Designing an antibody Fv against a HicB-like antitoxin protein

The starting design is an antibody Fv that sits across the strands of its target, a HicB-like antitoxin domain-containing protein from Planctomycetota, with its light chain also reaching a helix. All structures and outcomes described here are computed, and none has been measured.

Target: MTDQDPSPKQPPSPSPSGSLPIGEQPADVPSFGCIVYVRSNPTGGVVARVANLPGITVEAATERAALSKLVPQFKQAVQSHLAAGDAVPWIDPPSPIVEGEQKRFLPTHL

Starting design: VH: QITLKESGPTLVKPTQTLTLTCTFSGFSLSTRGLGASWIRQPPGKALEWLASIFGPNDKDYNPSLKSRLTVTKDTSKNQVVLTMTNMDPVDTATYYCARWEGPGKVYWGQGTLVTVSS VL: DIQMTQSPSSLSTSVGDRVTITCRASQDILEKLAWYQQKPGKAPKLLIYDATKLASGVASRFSGSGSGTDFTFTISSLQPEDVATYFCQQYLQFPRTFGQGTKLEIK

Numbering is sequential along each chain, not by an antibody scheme. Heavy-chain L34, F54, W100 and P103 cover a largely nonpolar target patch around F32, F105 and P107. Heavy-chain D58 and D60 pair with target K103, while light-chain L30, E31 and S67 gather around target R64.

1. What does heavy-chain L34->F + P103->E do, given that L34 rests on target F32, F105 and P107, and P103 on target P107, T108 and H109? The variant falls far below the starting design in silico. No reliable pose emerges. A bulkier ring or a new charge could disturb this patch, but the mutations are not tested separately. The start remains the incumbent, the best design so far.

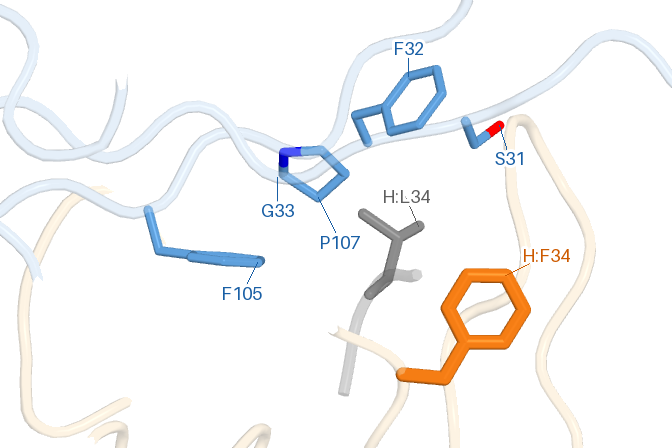
Heavy-chain L34->F is overlaid on the earlier pose near target F32, F105 and P107, with the old side chain gray, the new one orange and target residues blue. Throughout, dashed lines are the polar contacts of just the one model drawn; only those that persist from model to model count as bonds in the text.

2. Heavy-chain D60 lies against target K103 and forms a salt bridge with it, so how does D60->Q fare? Computed binding goes down sharply. The Fv cannot be placed with confidence. Glutamine can hydrogen-bond but is longer and neutral, which suggests that the lysine needs a short, charged partner here.

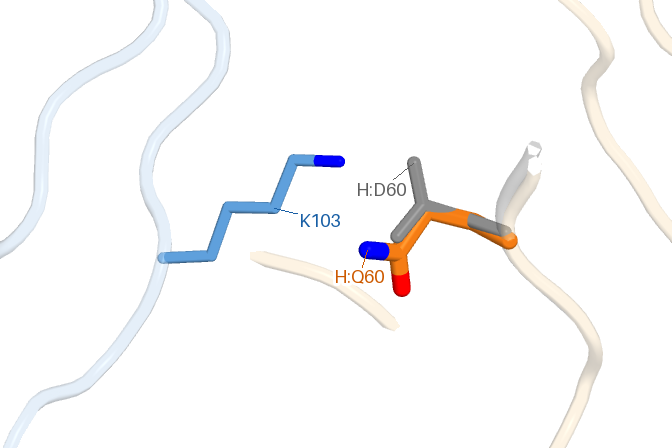
Heavy-chain D60->Q is overlaid on the earlier pose beside target K103.

3. What follows from light-chain L30->Q + S56->N, where L30 leans on target R64 and S56 has no lasting contact? The predicted effect is strongly negative. The pose becomes uncertain. Leucine may suit the hydrocarbon stem of arginine better than polar glutamine does, although a cost at position 56 cannot be excluded.

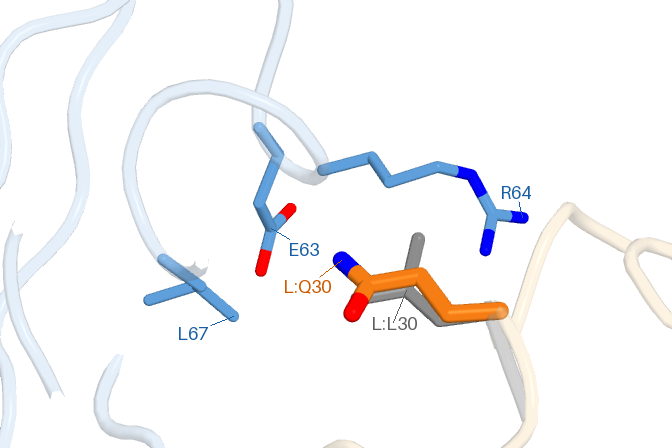
Light-chain L30->Q is overlaid on the earlier pose near target E63, R64 and L67.

4. What happens when light-chain L30->Y alone replaces the leucine against target R64? The mutation is predicted to be highly damaging. No dependable pose is found. Tyrosine offers ample nonpolar surface, so the trouble may lie in its size, flat shape or hydroxyl group.

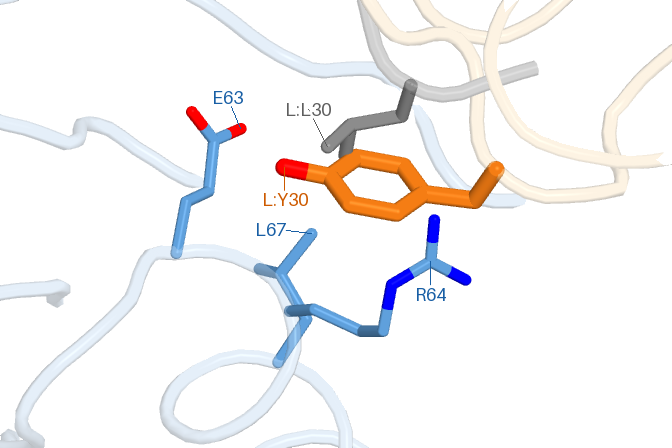
Light-chain L30->Y is shown with target E63, R64 and L67.

5. Light-chain K32 only grazes target L106, so what comes of K32->V? The variant underperforms the incumbent by a wide margin in silico. The Fv adopts a different pose, with valine just brushing target G100. A short, branched residue might alter CDR-L1, but such faint contacts do not explain the loss.

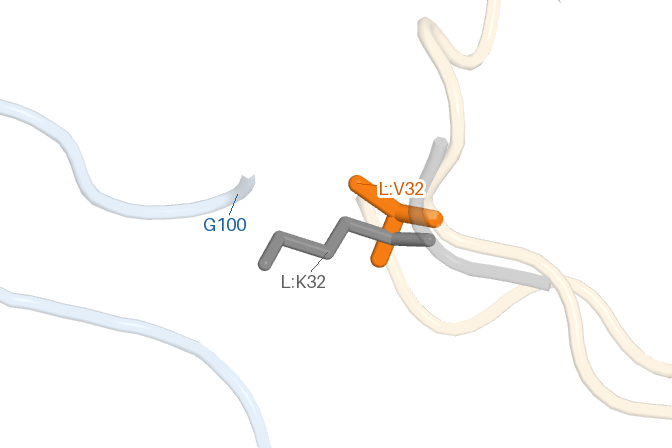
Light-chain K32->V appears near target G100, with the old binder superimposed on the new pose.

6. How does heavy-chain P56->D + light-chain L30->D fare, when the proline has no steady partner and the leucine touches target R64? The pair is predicted to diminish binding greatly. There is no trustworthy pose to inspect. Aspartate could in principle pair with arginine, but it may not make up for leucine's packing. Losing the proline could also loosen CDR-H2.

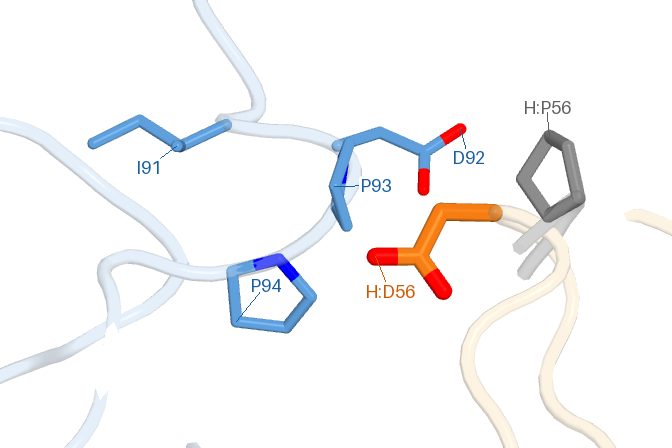
Heavy-chain P56->D is overlaid on the earlier pose near target I91, D92, P93 and P94.

7. What is the effect of heavy-chain G33->N + L34->M, where G33 has no stable contact and L34 covers target F32, F105 and P107? Computed binding goes up, and this variant becomes the incumbent, carrying both mutations forward. The pose shifts, leaving N33 in marginal contact with target T2 and M34 without a steady partner. These contacts do not account for the gain. CDR-H1 may settle differently, and neither mutation can be credited alone.

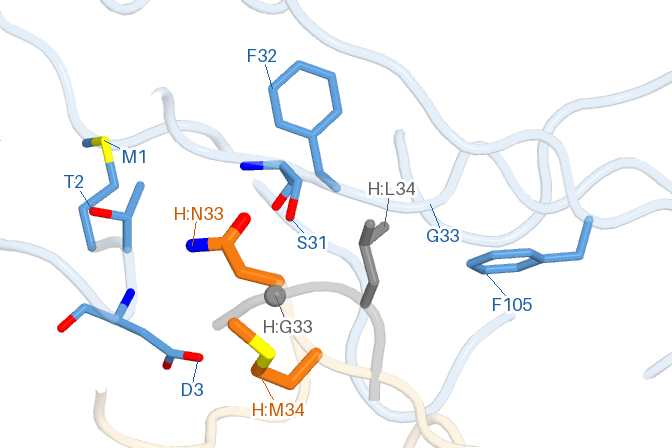
Heavy-chain G33->N + L34->M is shown with target T2, S31, F32, G33 and F105.

8. Light-chain L30 now lies against both target E63 and R64, so what does L30->H do? The predicted effect is large and negative. Histidine touches the same residues in a shifted pose, and heavy-chain M34 gains contact with target S31. Keeping the neighbors is apparently not enough: as with glutamine, tyrosine and aspartate, a more polar, differently shaped side chain seems a poor substitute for leucine.

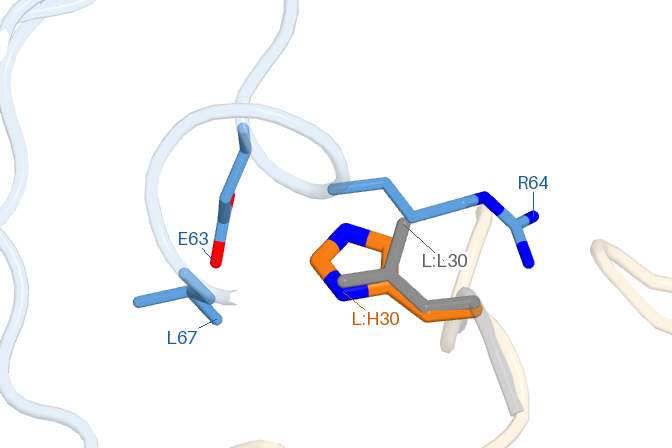
Light-chain L30->H is shown beside target E63, R64 and L67.

9. What comes of heavy-chain R32->N + light-chain L30->Y, with the arginine resting on target W90 and the leucine on target E63 and R64? Computed binding drops steeply. The Fv sits differently, and neither new residue holds a contact. The tyrosine is already damaging alone in variant 4, so the asparagine's share is unclear.

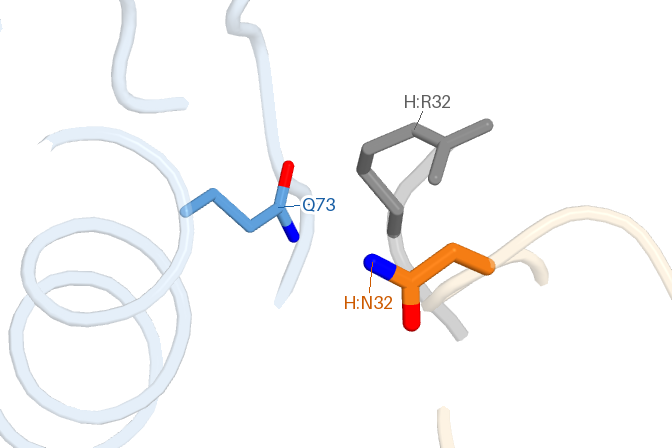
Heavy-chain R32->N appears near target Q73, with the old binder superimposed on the new pose.

10. Heavy-chain R32 meets target W90 and heavy-chain W100 meets target P107, so how does R32->A + W100->F compare? It underperforms badly in silico. In a shifted pose, alanine has no lasting contact and phenylalanine scarcely reaches P107. Both side chains are smaller, so lost packing is a plausible cause at either site.

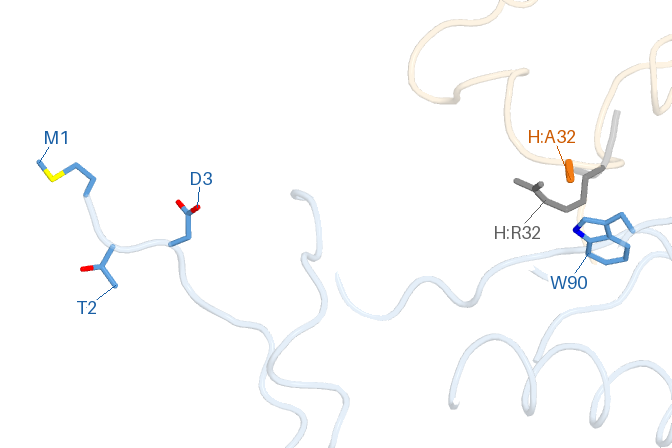
Heavy-chain R32->A is shown with target M1, T2, D3 and W90.

11. What does heavy-chain N33->G + E101->D do, given that N33 skims target T2 and E101 makes a backbone hydrogen bond to target S31? It is predicted to diminish binding. The pose shifts, with the restored glycine lightly touching target S31 and G33, and aspartate only grazing S31. The lost hydrogen bond may matter, as may glycine's added flexibility.

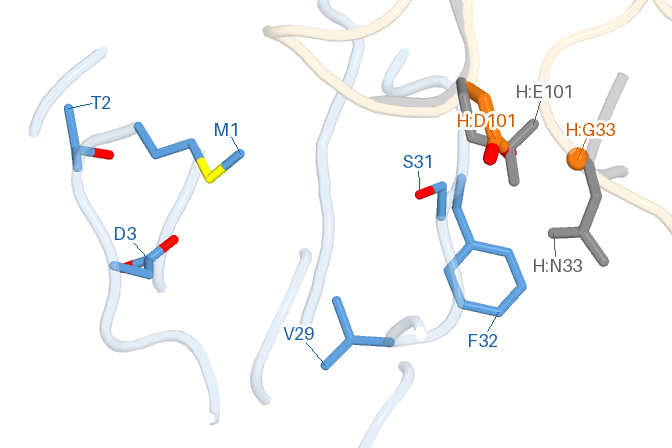
Heavy-chain N33->G + E101->D is shown with target T2, V29, S31 and F32.

12. How about heavy-chain M34->P + E101->T, where M34 lacks a steady contact and E101 has that bond to target S31? The pair is predicted to be severely damaging. Neither new residue engages the target in the shifted pose, although heavy-chain R32 gains contact with target D92. Proline may constrain CDR-H1 unfavorably, and the bond to S31 again disappears.

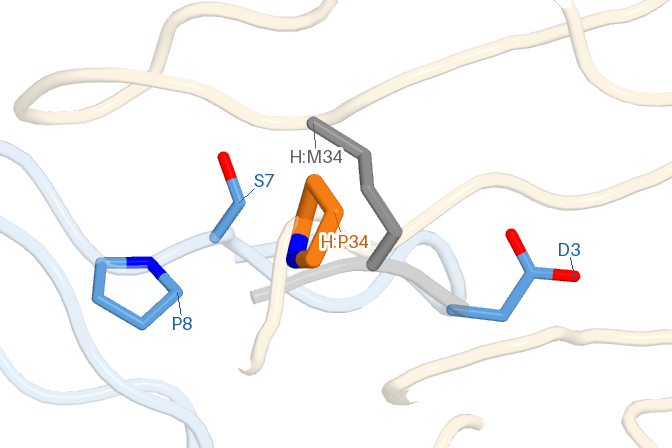
Heavy-chain M34->P is shown with target D3, S7 and P8.

13. Heavy-chain L29, in CDR-H1, makes no consistent target contact, so what follows from L29->S? The variant outperforms the incumbent in silico and takes its place, adding S29 to heavy-chain N33 and M34. Serine has no steady contact either, but the pose shifts. New backbone-to-backbone hydrogen bonds join heavy-chain S30 to target S31, and heavy-chain R32 to target S31 and G33. Removing the leucine may free the loop to lie along the target strand, much as strands pair in a sheet.

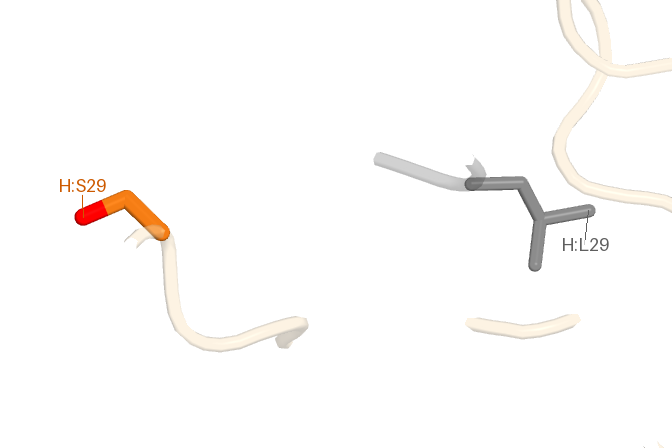
Heavy-chain L29->S is shown with the old binder superimposed on the new pose and no target residue close enough to draw.

14. What does heavy-chain T31->S + G35->M do, when T31 just reaches target S31 and G35 has no stable partner? The pair is predicted to be tolerated, with about the same binding, and the incumbent stays. In a different pose, serine has no lasting contact while methionine lies against target F105. Methionine suits an aromatic neighbor, but the rearrangement may offset any benefit.

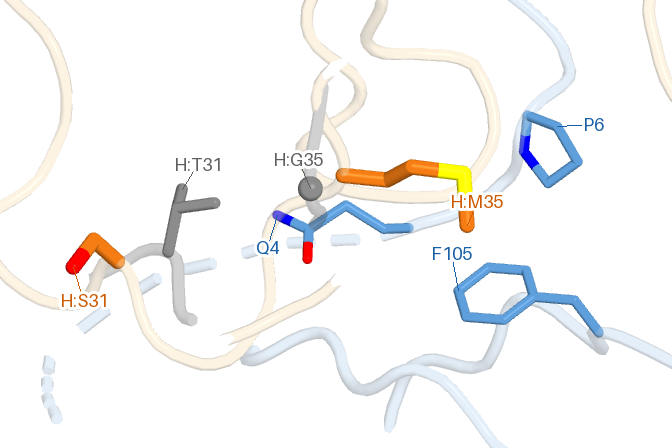
Heavy-chain T31->S + G35->M appears with target Q4, P6 and F105, with the old binder superimposed on the new pose.

15. What is the result of heavy-chain F54->G + light-chain R96->Q, where F54 nestles against target I35, K103 and F105, and R96 brushes target F105? Computed binding goes far down. The Fv takes another pose, in which neither replacement holds a contact. Losing the broad aromatic surface is the likelier cause, though it is not tested alone.

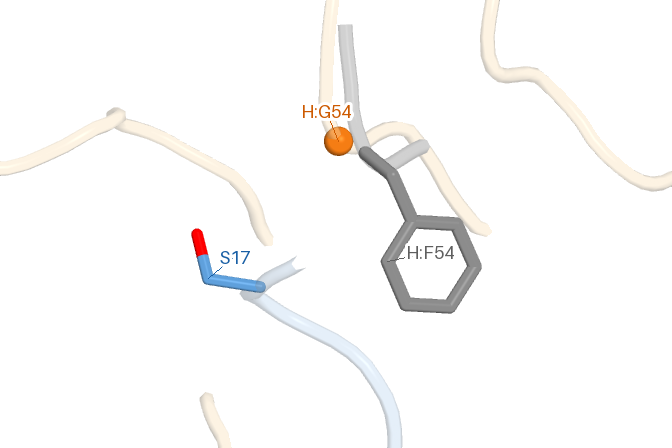
Heavy-chain F54->G appears near target S17, with the old binder superimposed on the new pose.

16. How does heavy-chain S30->R + G35->M fare, given that S30 touches target P30 and bonds to the backbone of target S31, while G35 has no steady contact? Computed binding is essentially unchanged, so neither mutation is kept. In a shifted pose, arginine still touches P30 and hydrogen-bonds to the backbone of target D28, and methionine again meets target F105. Heavy-chain F54 and D58 gain packing with target G33 and I35 respectively, and heavy-chain N57 bonds to target D92. However, heavy-chain R32 loses its backbone bonds and heavy-chain N33 leaves target G33, so gains and losses appear to cancel.

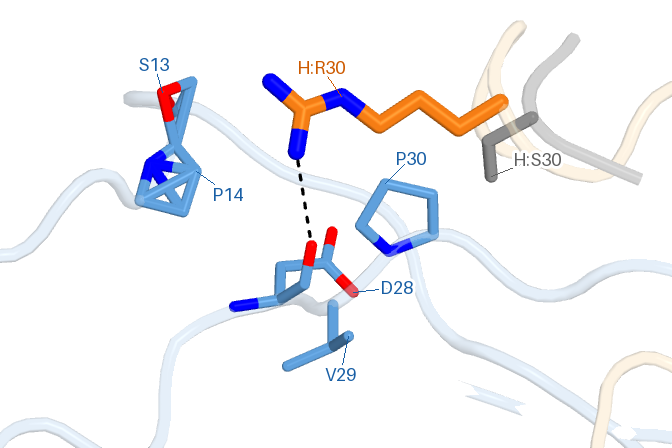
Heavy-chain S30->R is shown with target S13, P14, D28, V29 and P30.

The best design overall is variant 13, carrying heavy-chain L29->S + G33->N + L34->M. It far outperforms the start in silico, and its interface is predicted with confidence.

Final design: VH: QITLKESGPTLVKPTQTLTLTCTFSGFSSSTRNMGASWIRQPPGKALEWLASIFGPNDKDYNPSLKSRLTVTKDTSKNQVVLTMTNMDPVDTATYYCARWEGPGKVYWGQGTLVTVSS VL: DIQMTQSPSSLSTSVGDRVTITCRASQDILEKLAWYQQKPGKAPKLLIYDATKLASGVASRFSGSGSGTDFTFTISSLQPEDVATYFCQQYLQFPRTFGQGTKLEIK

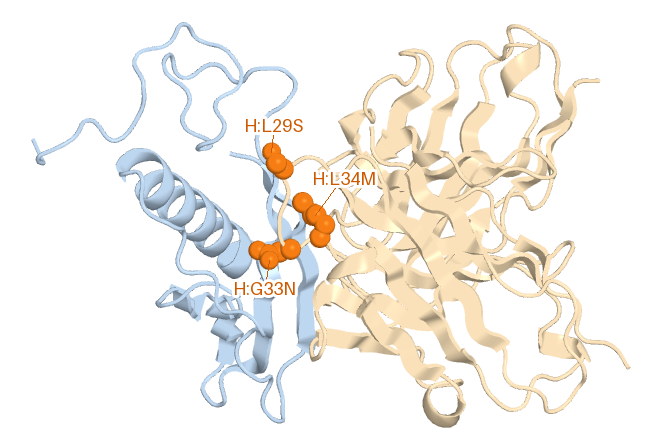
The whole final complex shows the target in pale blue and the binder in pale orange, with side chains that differ from the start as orange spheres.

Against this target, the predictions favor a CDR-H1 whose backbone pairs with target S31 and G33, an arrangement that appears with a small serine at heavy-chain position 29. In that pose, heavy-chain N33 rests on target G33, and the flexible, nonpolar heavy-chain M34 spreads over target S31, F32, G33, F105 and P107. Large aromatics at heavy-chain F54 and W100 cover the surface around target F105, and heavy-chain P103 continues along target P107 to H109.

They also favor both acidic and nonpolar partners for the target's basic residues. Target K103 takes salt bridges from heavy-chain D58 and D60 and packing from light-chain F94, while light-chain L92 lies on target R104. Target R64 takes a salt bridge from light-chain E31, a hydrogen bond from light-chain S67 and aliphatic packing from light-chain L30.

Single mutations argue against neutral glutamine at heavy-chain position 60, polar rings at light-chain position 30 and valine at light-chain position 32. Paired mutations argue, less directly, against shrinking the heavy-chain aromatics, replacing heavy-chain R32, E101 or P103, or putting phenylalanine or proline at heavy-chain position 34.